Nanobody variants against a bacterial SCP orthologue domain-containing protein

The surface covered by this nanobody, on a bacterial SCP orthologue domain-containing protein, consisted largely of loops and strands, with a pair of prolines, an arginine, a glutamate and a stretch of mostly small residues. All structures and binding outcomes here were predicted by computation, and none was measured in an assay.

Target sequence: MPRRTIDDGDGRSALAAVQGGSTARADVATAVRWTLQRLAEDVPGNSVEVRVPPYAAVQAIPGPRHTRGTPPNVVETDAATWIALATGTLRWDEAVEAARVSASGSRADLTEFLPVRLAG

Starting nanobody: QWQLVESGGGLVQAGGSLRLSCTASGFTGPITLMGWYRQTAGNEREWVALILLFGSTEYADSVKGRFTISRDNAKNTVYLQMNSLKPEDTAVYYCTADEFGSGGGRYDYWGQGTPVTVSS

Backbone model:
């Protein structure tokens, strides 16, 4: 299914609402989808899939795809953890140590790519 | 000490089904990754399926559409439902946990295996 591009204005508005305490599904969904879209735009590639169920997933990050017959490179978080990582209020190493992310594959480390560039 | 115990293997005719279980014990924190590998005589273990903490799943191409992995976090148990079994699915099936991303162990723990034989 083709992915719709979220306008930066809509994305920033949803993110601000969530940071201000909104738990509305539409706000959370838009904030997650937009921040994932920005990651994929800023660091394009197919080496890692970043998943935030049930809202969205993107392929991102340059590098080789995984070797066939081995586990793929996948990062999984919940929405609150992803938004904290994307905005920089939580570091990747902190999230790993707290078991707030689940990661498979040798390239599933987002340290260099977080926080996402959301200004502009 | 981590311990993984597989069960549910056995003899089944081609086209049949089996459900494997694996219960993890001895962990002090959440298990962020669980999965299944299998090994045929004379070959290296090959990856079959994985499930991440928040429910994402991945499957090897050879089992996609026929096998389903699931987990019960309350029981620290992972399941592999194997449908439409073929003779080439004959193997010893091994459970594994925390392949990557845990704070302490970056290497899989393995169970002792549960044999599956699919007769033609």
């Amino acid at each position: 299914m083709p992915r719709r591009t979220i306008d930066d204005g809509d994305g920033r508005s949803a993110l601000a609402a969530v940071q201000g305490g909104s738990t509305a599904r539409a706000d959370v969904a838009t904030a997650v989808r937009w921040t994932l879209q920005r990651l994929a735009e800023d660091v394009p590639g197919n080496s890692v899939e970043v998943r935030v169920p049930p809202y969205a997933a993107v392929q991102a990050i340059p590098g080789p795809r995984h070797t066939r017959g081995t586990p793929p490179n996948v990062v999984e978080t919940d929405a609150a953890t992803w938004i904290a990582l994307a905005t920089g209020t939580l570091r990747w190493d902190e999230a790993v140590e707290a078991a707030r992310v689940s990661a498979s594959g040798s390239r599933a480390d987002l340290t260099e790519f977080l926080p996402v560039r959301l200004a502009g | 000490q981590w311990q993984l115990v597989e069960s549910g293997g056995g003899l089944v005719q081609a086209g049949g089904s089996l459900r494997l279980s694996c219960t993890a014990s001895g962990f002090t924190g959440p298990i962020t990754l669980m999965g299944w590998y299998r090994q045929t005589a004379g070959n290296e273990r090959e990856w079959v399926a994985l499930i991440l903490l928040f429910g994402s799943t991945e499957y090897a191409d050879s089992v996609k559409g026929r096998f389903t992995i699931s987990r019960d976090n309350a029981k620290n148990t992972v399941y592999l439902q194997m449908n439409s079994l073929k003779p080439e699915d004959t193997a010893v099936y091994y459970c594994t946990a925390d392949e990557f991303g845990s704070g302490g162990g970056r290497y899989d723990y393995w169970g002792q295996g549960t044999p599956v034989t699919v007769s033609s």

Residues belong to the binder unless labelled as the target's. At the start, framework W47 lay against target T70, P71 and P72, CDR2 gathered around target E76, and E58 formed a salt bridge with target R51.

Trial 1 was G29->F + E99->T, in CDR1 and CDR3, where neither old residue kept a contact with the target. Predicted affinity increased, and both substitutions were carried forward. Neither new residue made a lasting contact, so the contacts did not explain the gain or show which substitution mattered.

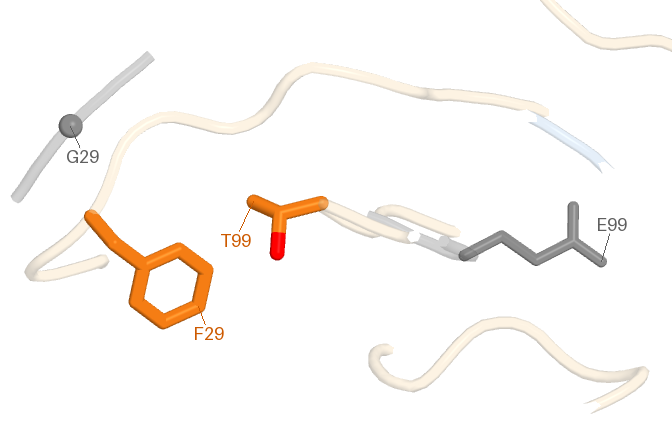
G29->F + E99->T, with the old binder laid onto the new pose, old side chains gray and new ones orange; target residues, otherwise blue, are too distant to draw. Each close-up shows one of several predicted models, with close polar atoms joined by dashes; the text goes by what most predictions agree on, which may be fewer bonds.

Trial 2, L52->T, shortened a CDR2 leucine that rested against target V74, E76, S102 and A103. Predicted affinity was far lower than for the best design so far, and no reliable complex emerged. In this arrangement of the interface, the smaller, more polar threonine probably could not replace the leucine's packing.

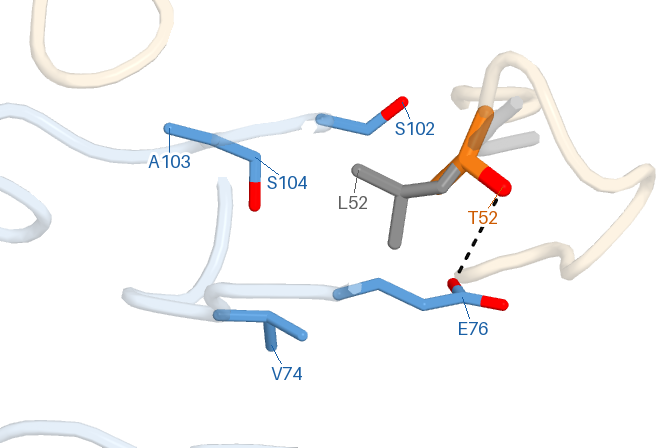
L52->T beside target V74, E76, S102 and A103.

Trial 3 combined T32->S + F54->E. In CDR1, T32 touched target A99 and S102, with a backbone hydrogen bond to the latter; in CDR2, F54 covered target E76, T77 and D78. Predicted affinity decreased sharply. The binding mode was uncertain, but a glutamate near two target acids may have been repelled. The serine's share could not be separated.

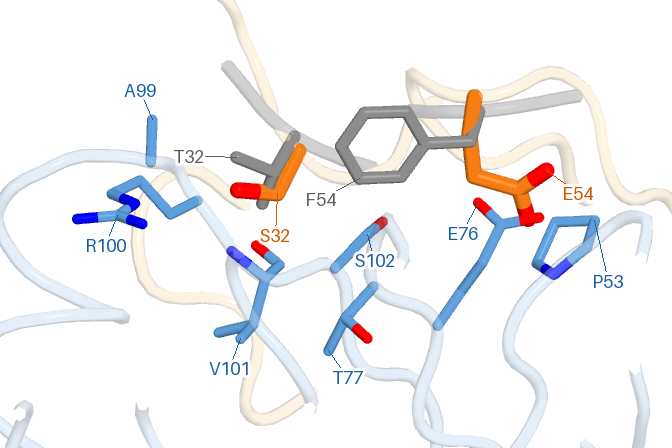
T32->S + F54->E laid onto the earlier pose, near target E76, T77, A99 and S102.

In trial 4, L50->D replaced the CDR2 leucine lying against target P71. The variant had much lower predicted affinity and could not be placed with confidence. A carboxylate against a proline ring would likely lose water without gaining a polar partner.

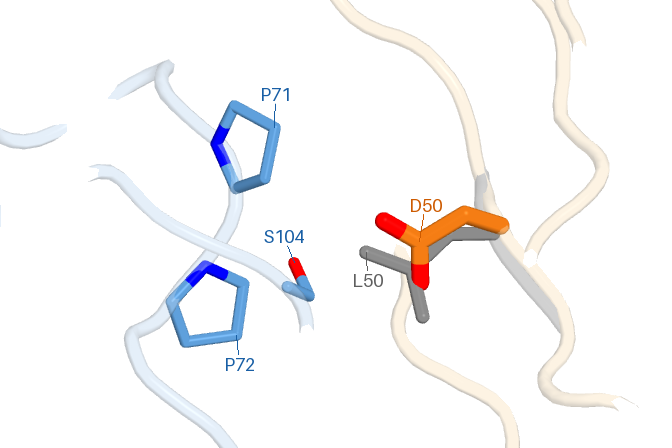
L50->D laid onto the earlier pose, near target P71, P72 and S104.

Trial 5 was L33->N + F54->I. L33 in CDR1 touched target S104, while F54 lay over target E76 to D78. Predicted affinity decreased greatly, with no dependable structure. A more polar residue at 33 or a beta-branched one at 54 could each have disturbed the fit.

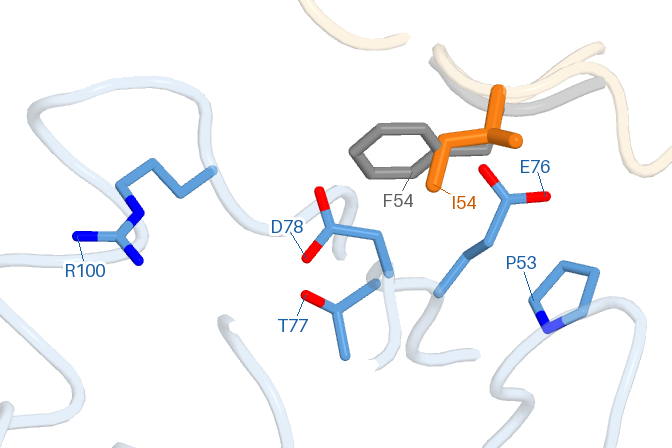
F54->I near target P53, E76, T77 and D78.

Trial 6 made F54->L alone, at the same patch of target E76 to D78. Predicted affinity was essentially unchanged, and phenylalanine stayed. Leucine kept those contacts and the backbone hydrogen bond to target E76, and also reached target P53, suggesting that an aromatic ring was dispensable in this design.

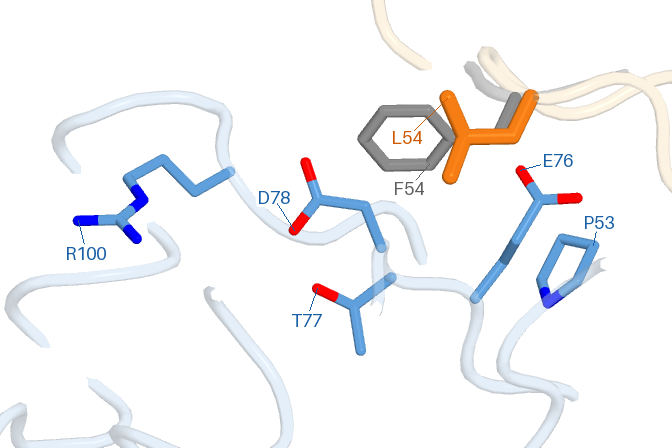
F54->L beside target P53, E76, T77 and D78.

Trial 7, L52->Q, put an amide where leucine met target V74, E76, S102 and A103. Predicted affinity was much lower. No trustworthy complex was obtained, but a long polar side chain may have fitted poorly in the leucine's space.

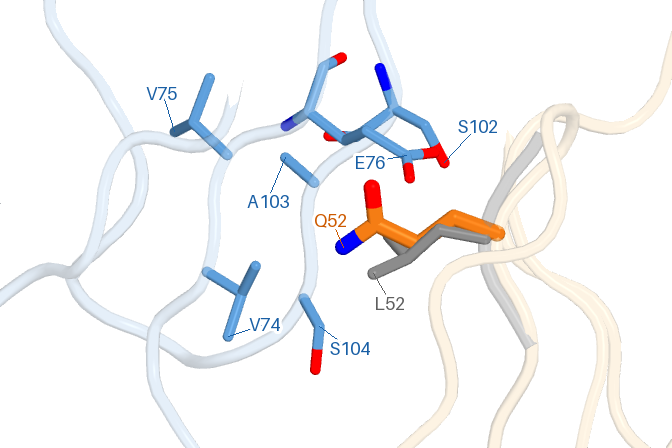
L52->Q laid onto the earlier pose, among target V74, E76, S102 and A103.

Trial 8 was D98->V, at a CDR3 aspartate with no persistent target contact. Predicted affinity was higher, making this the best design so far. Valine made no lasting contact either, but the binder shifted. New hydrogen bonds joined the backbones of W47 and target G69, the G103 backbone and target E97, and R106 and the backbone of target A103. Meanwhile T32, L52 and F54 lost packing against target S102, A103 and D78, respectively. The benefit was probably indirect, perhaps through a change in how CDR3 sat.

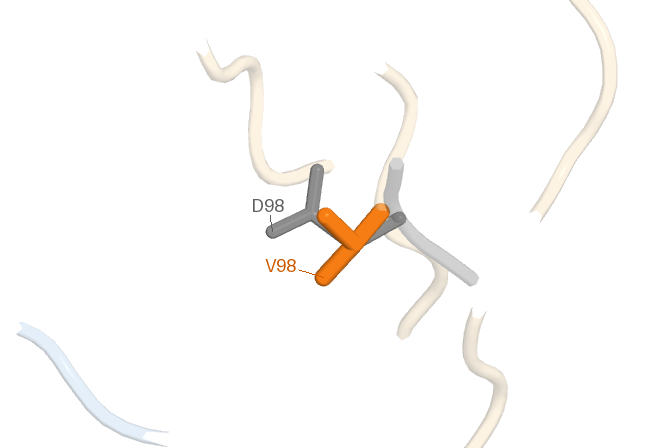
D98->V, with no target residue near enough to draw.

In trial 9, S56->Q lengthened a CDR2 serine that hydrogen-bonded to target E76. Predicted affinity decreased. Glutamine lay against target R51 and lost the bond, suggesting that the short hydroxyl's link to the carboxylate was worth more than this packing.

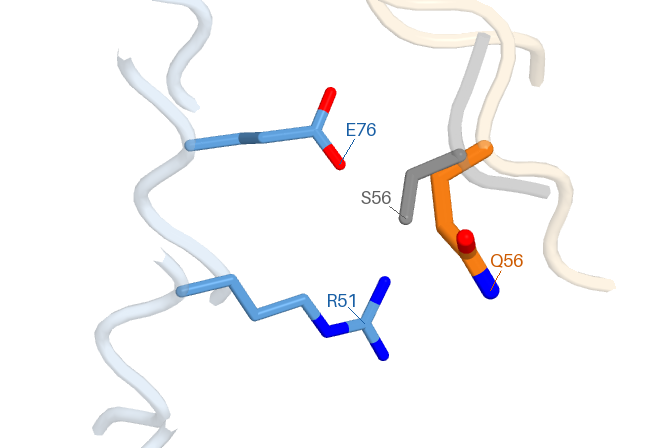
S56->Q with target R51 and E76.

Trial 10 paired L52->T + G101->R. L52 now touched target E76 and S102, and G101 in CDR3 only grazed target E97. Predicted affinity increased, and both substitutions were kept. T52 hydrogen-bonded to target E76 while still touching target S102, whereas R101 merely brushed target E97. F54 gained contact with target V101 and S102, and binder S102 bonded to target E97. The same threonine had been costly in trial 2, so the shifted pose may have put its hydroxyl to use, although the arginine's charge near target E97 could also have contributed.

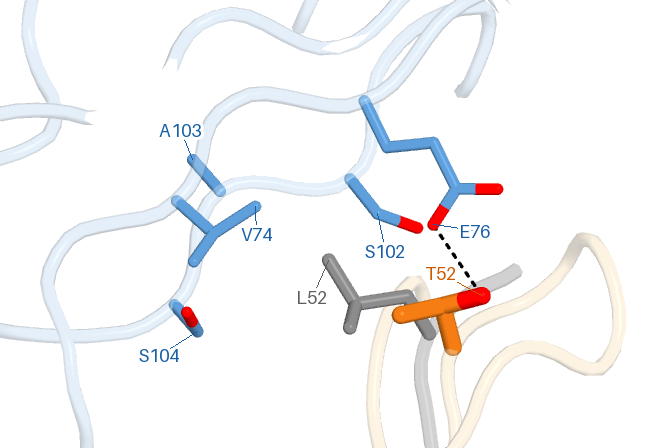
L52->T among target V74, E76, S102 and A103.

Trial 11, L33->R, changed the leucine beside target S104. A large decrease in predicted affinity followed, and the binder's placement was unresolved. Arginine was plausibly too long or too polar for this site.

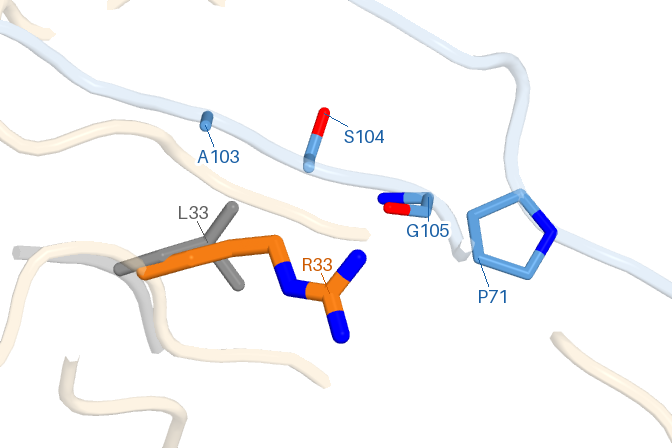
L33->R near target P71, A103, S104 and G105.

Trial 12 was F54->E + S102->R. F54 lay against target E76, T77, V101 and S102, and binder S102 in CDR3 hydrogen-bonded to target E97. Predicted affinity was far lower, without a credible complex. Glutamate near target E76 was again a suspect, though it was never tested alone, and losing the serine's bond may also have mattered.

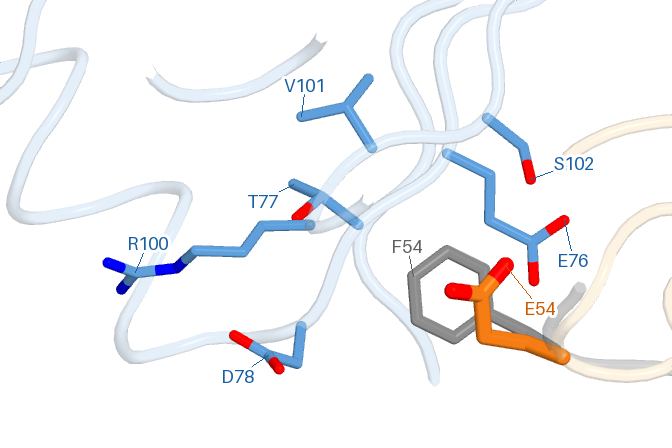
F54->E laid onto the earlier pose, near target E76, T77, V101 and S102.

In trial 13, L53->D altered a CDR2 leucine that touched target A99 and bonded through its backbone to target S102. Predicted affinity decreased steeply. There were no reliable contacts to inspect, but a negative charge may have been unwelcome near the target's backbone carbonyls.

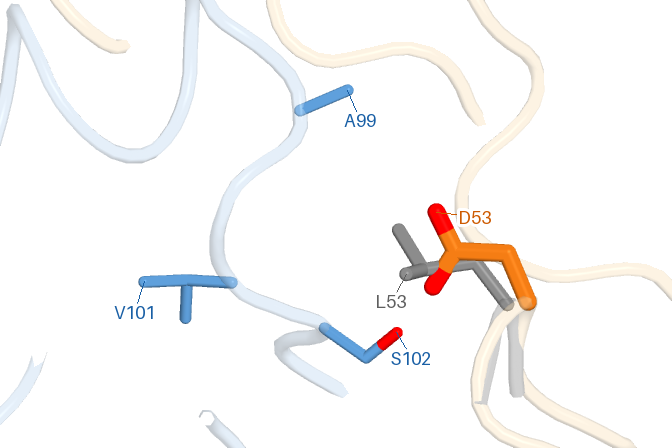
L53->D laid onto the earlier pose, by target A99, V101 and S102.

Trial 14 combined L50->Q + G104->R. L50 lightly touched target P71 and S104, as G104 in CDR3 did target D93 and V96. The pair gave much lower predicted affinity. Q50 hydrogen-bonded to target S104, and R104 found no stable partner. F29 reached target E97 and binder S102 rearranged its bonds, while L53 lost its backbone bond to target S102. Polarity at 50 or lost glycine flexibility at 104 may have outweighed the new contacts.

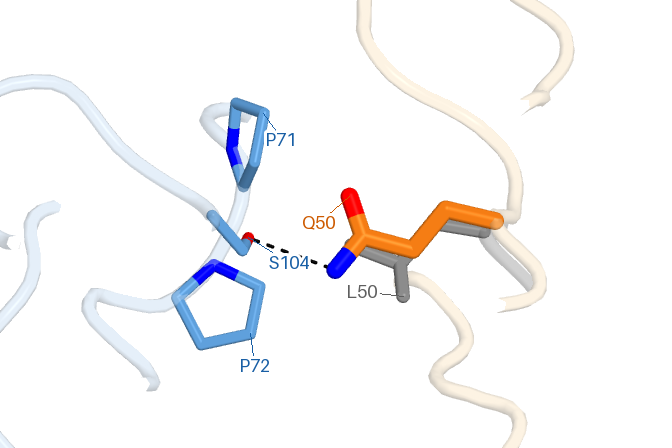
L50->Q beside target P71, P72 and S104.

Trial 15, R106->Y, replaced a CDR3 arginine that hydrogen-bonded to the backbone of target A103 and G105. Predicted affinity was far lower, and the complex was poorly defined. Tyrosine presumably could not engage several carbonyls as a guanidinium group can.

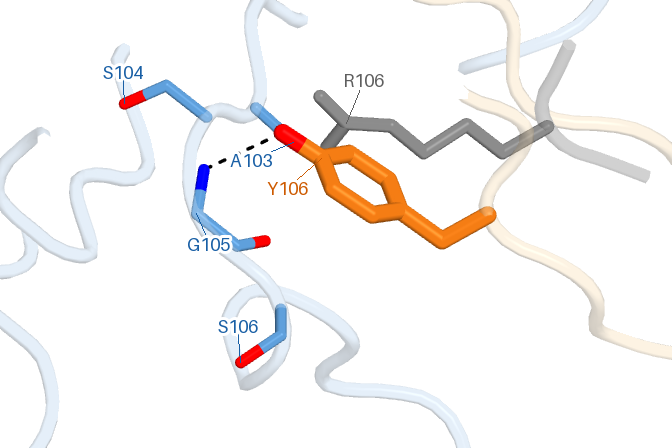
R106->Y near target A103, S104, G105 and S106.

Trial 16 made F100->R, where the CDR3 ring rested on target V96 and A103. Predicted affinity decreased greatly. Arginine still touched target V96 and bonded to the backbone of target A103, and R106 gained a bond to target S104. However, P30 left target A99, and T32 and L53 lost their backbone bonds to target S102. The ring likely suited this nonpolar patch better and helped seat the other loops.

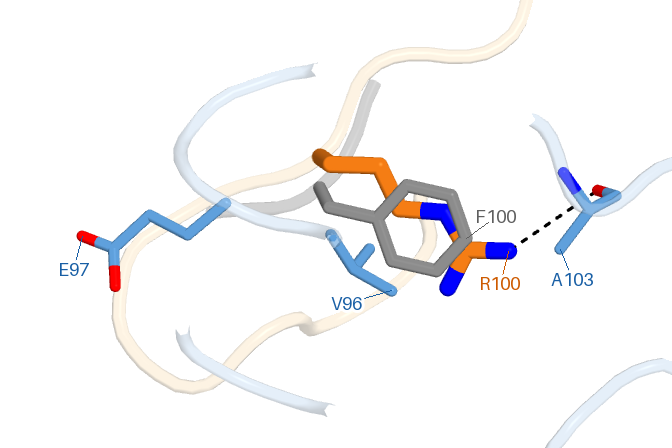
F100->R with target V96, E97 and A103.

Trial 17 was L33->R + L53->S, at the leucines touching target S104 and A99, respectively. Predicted affinity was much lower, with no convincing binding mode. The arginine alone had been enough for such a loss in trial 11, so little could be inferred about the serine.

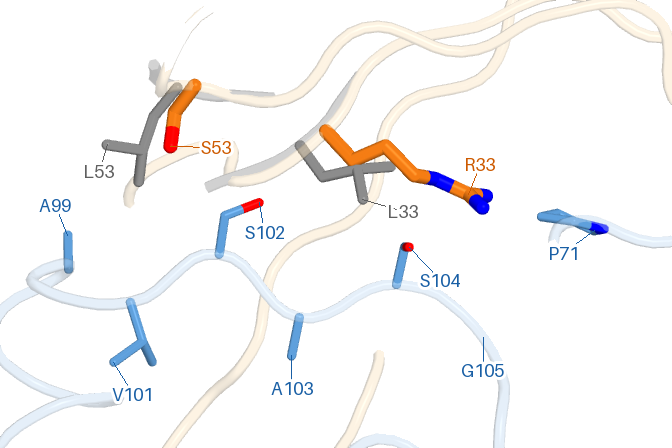
L33->R + L53->S near target P71, A99, S102 and S104.

In trial 18, L53->N exchanged the leucine that contacted target A99 and made a backbone bond to target S102. Predicted affinity increased, and the variant became the best design so far. In place of those contacts, N53 hydrogen-bonded to the backbone of target A99, and R106 added a bond to the backbone of target S104. Asparagine can donate a hydrogen bond to a carbonyl, which may explain its advantage over both leucine and the similarly sized aspartate.

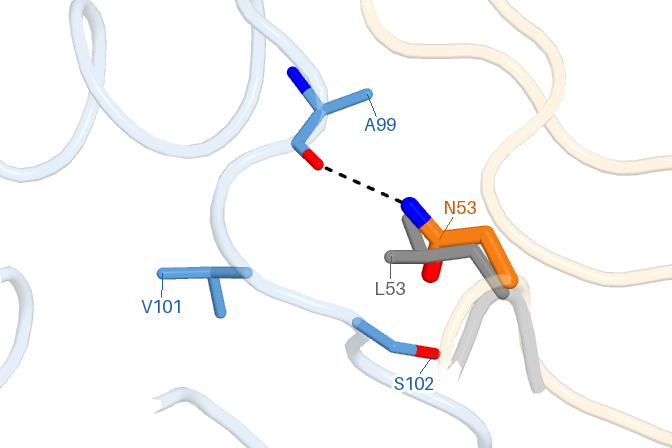
L53->N beside target A99, V101 and S102.

Trial 19 paired L50->S + F54->L. L50 rested on target P71, and F54 on target E76, T77, V101 and S102. Predicted affinity decreased sharply, and no reliable structure resulted. Lost packing against the proline was the likelier cause, since leucine at 54 had been neutral in trial 6, although that was before the pose shifted.

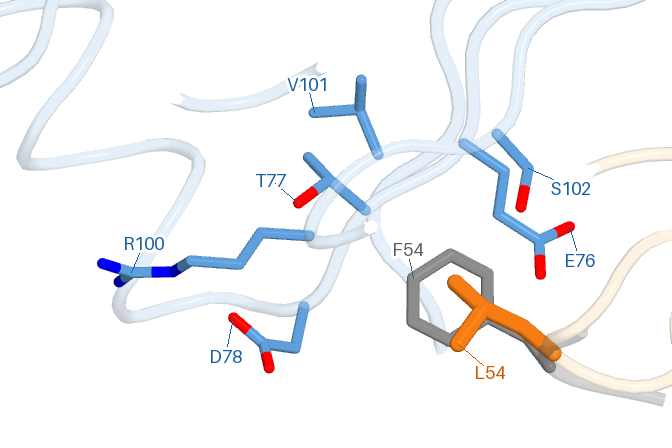
F54->L near target E76, T77, V101 and S102.

The best design overall came from trial 18 and had far higher predicted affinity than the start. It carried G29->F + L52->T + L53->N + D98->V + E99->T + G101->R.

Final nanobody: QWQLVESGGGLVQAGGSLRLSCTASGFTFPITLMGWYRQTAGNEREWVALITNFGSTEYADSVKGRFTISRDNAKNTVYLQMNSLKPEDTAVYYCTAVTFRSGGGRYDYWGQGTPVTVSS

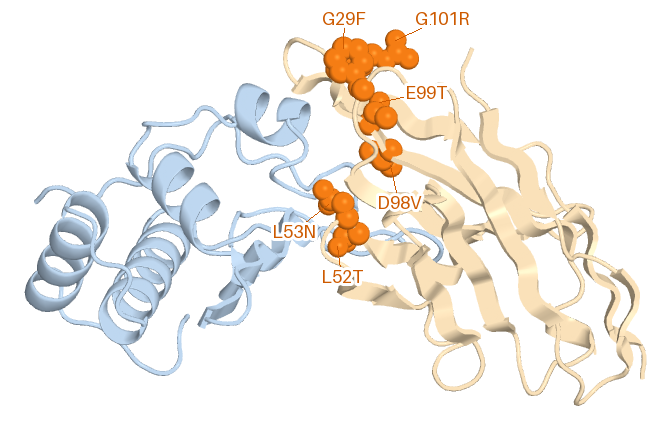
The final complex, with the target pale blue, the binder pale orange and side chains that differ from the start as orange spheres.

Against this target, the predictions favored nonpolar side chains at several anchors: W47 and L50 at the target's prolines, L33 at target S104, F54 over target E76, T77 and V101, and F100 on target V96 and A103. Around these they favored hydrogen-bond donors of suitable reach: short hydroxyls at 52 and 56 for target E76, serine at 102 for target E97, and asparagine at 53 and arginine at 106 for the target's loop backbone. E58 retained its salt bridge with target R51. Valine was preferred to aspartate at 98 despite making no lasting contact, and threonine at 52 was favored only alongside V98 and R101.

The predictions argued against aspartate at 50 or 53, arginine at 33 or 100, glutamine at 52 or 56, and tyrosine at 106. Glutamate at 54 and neutral polar residues at 33 or 50 also looked best avoided, though that evidence came only from paired substitutions.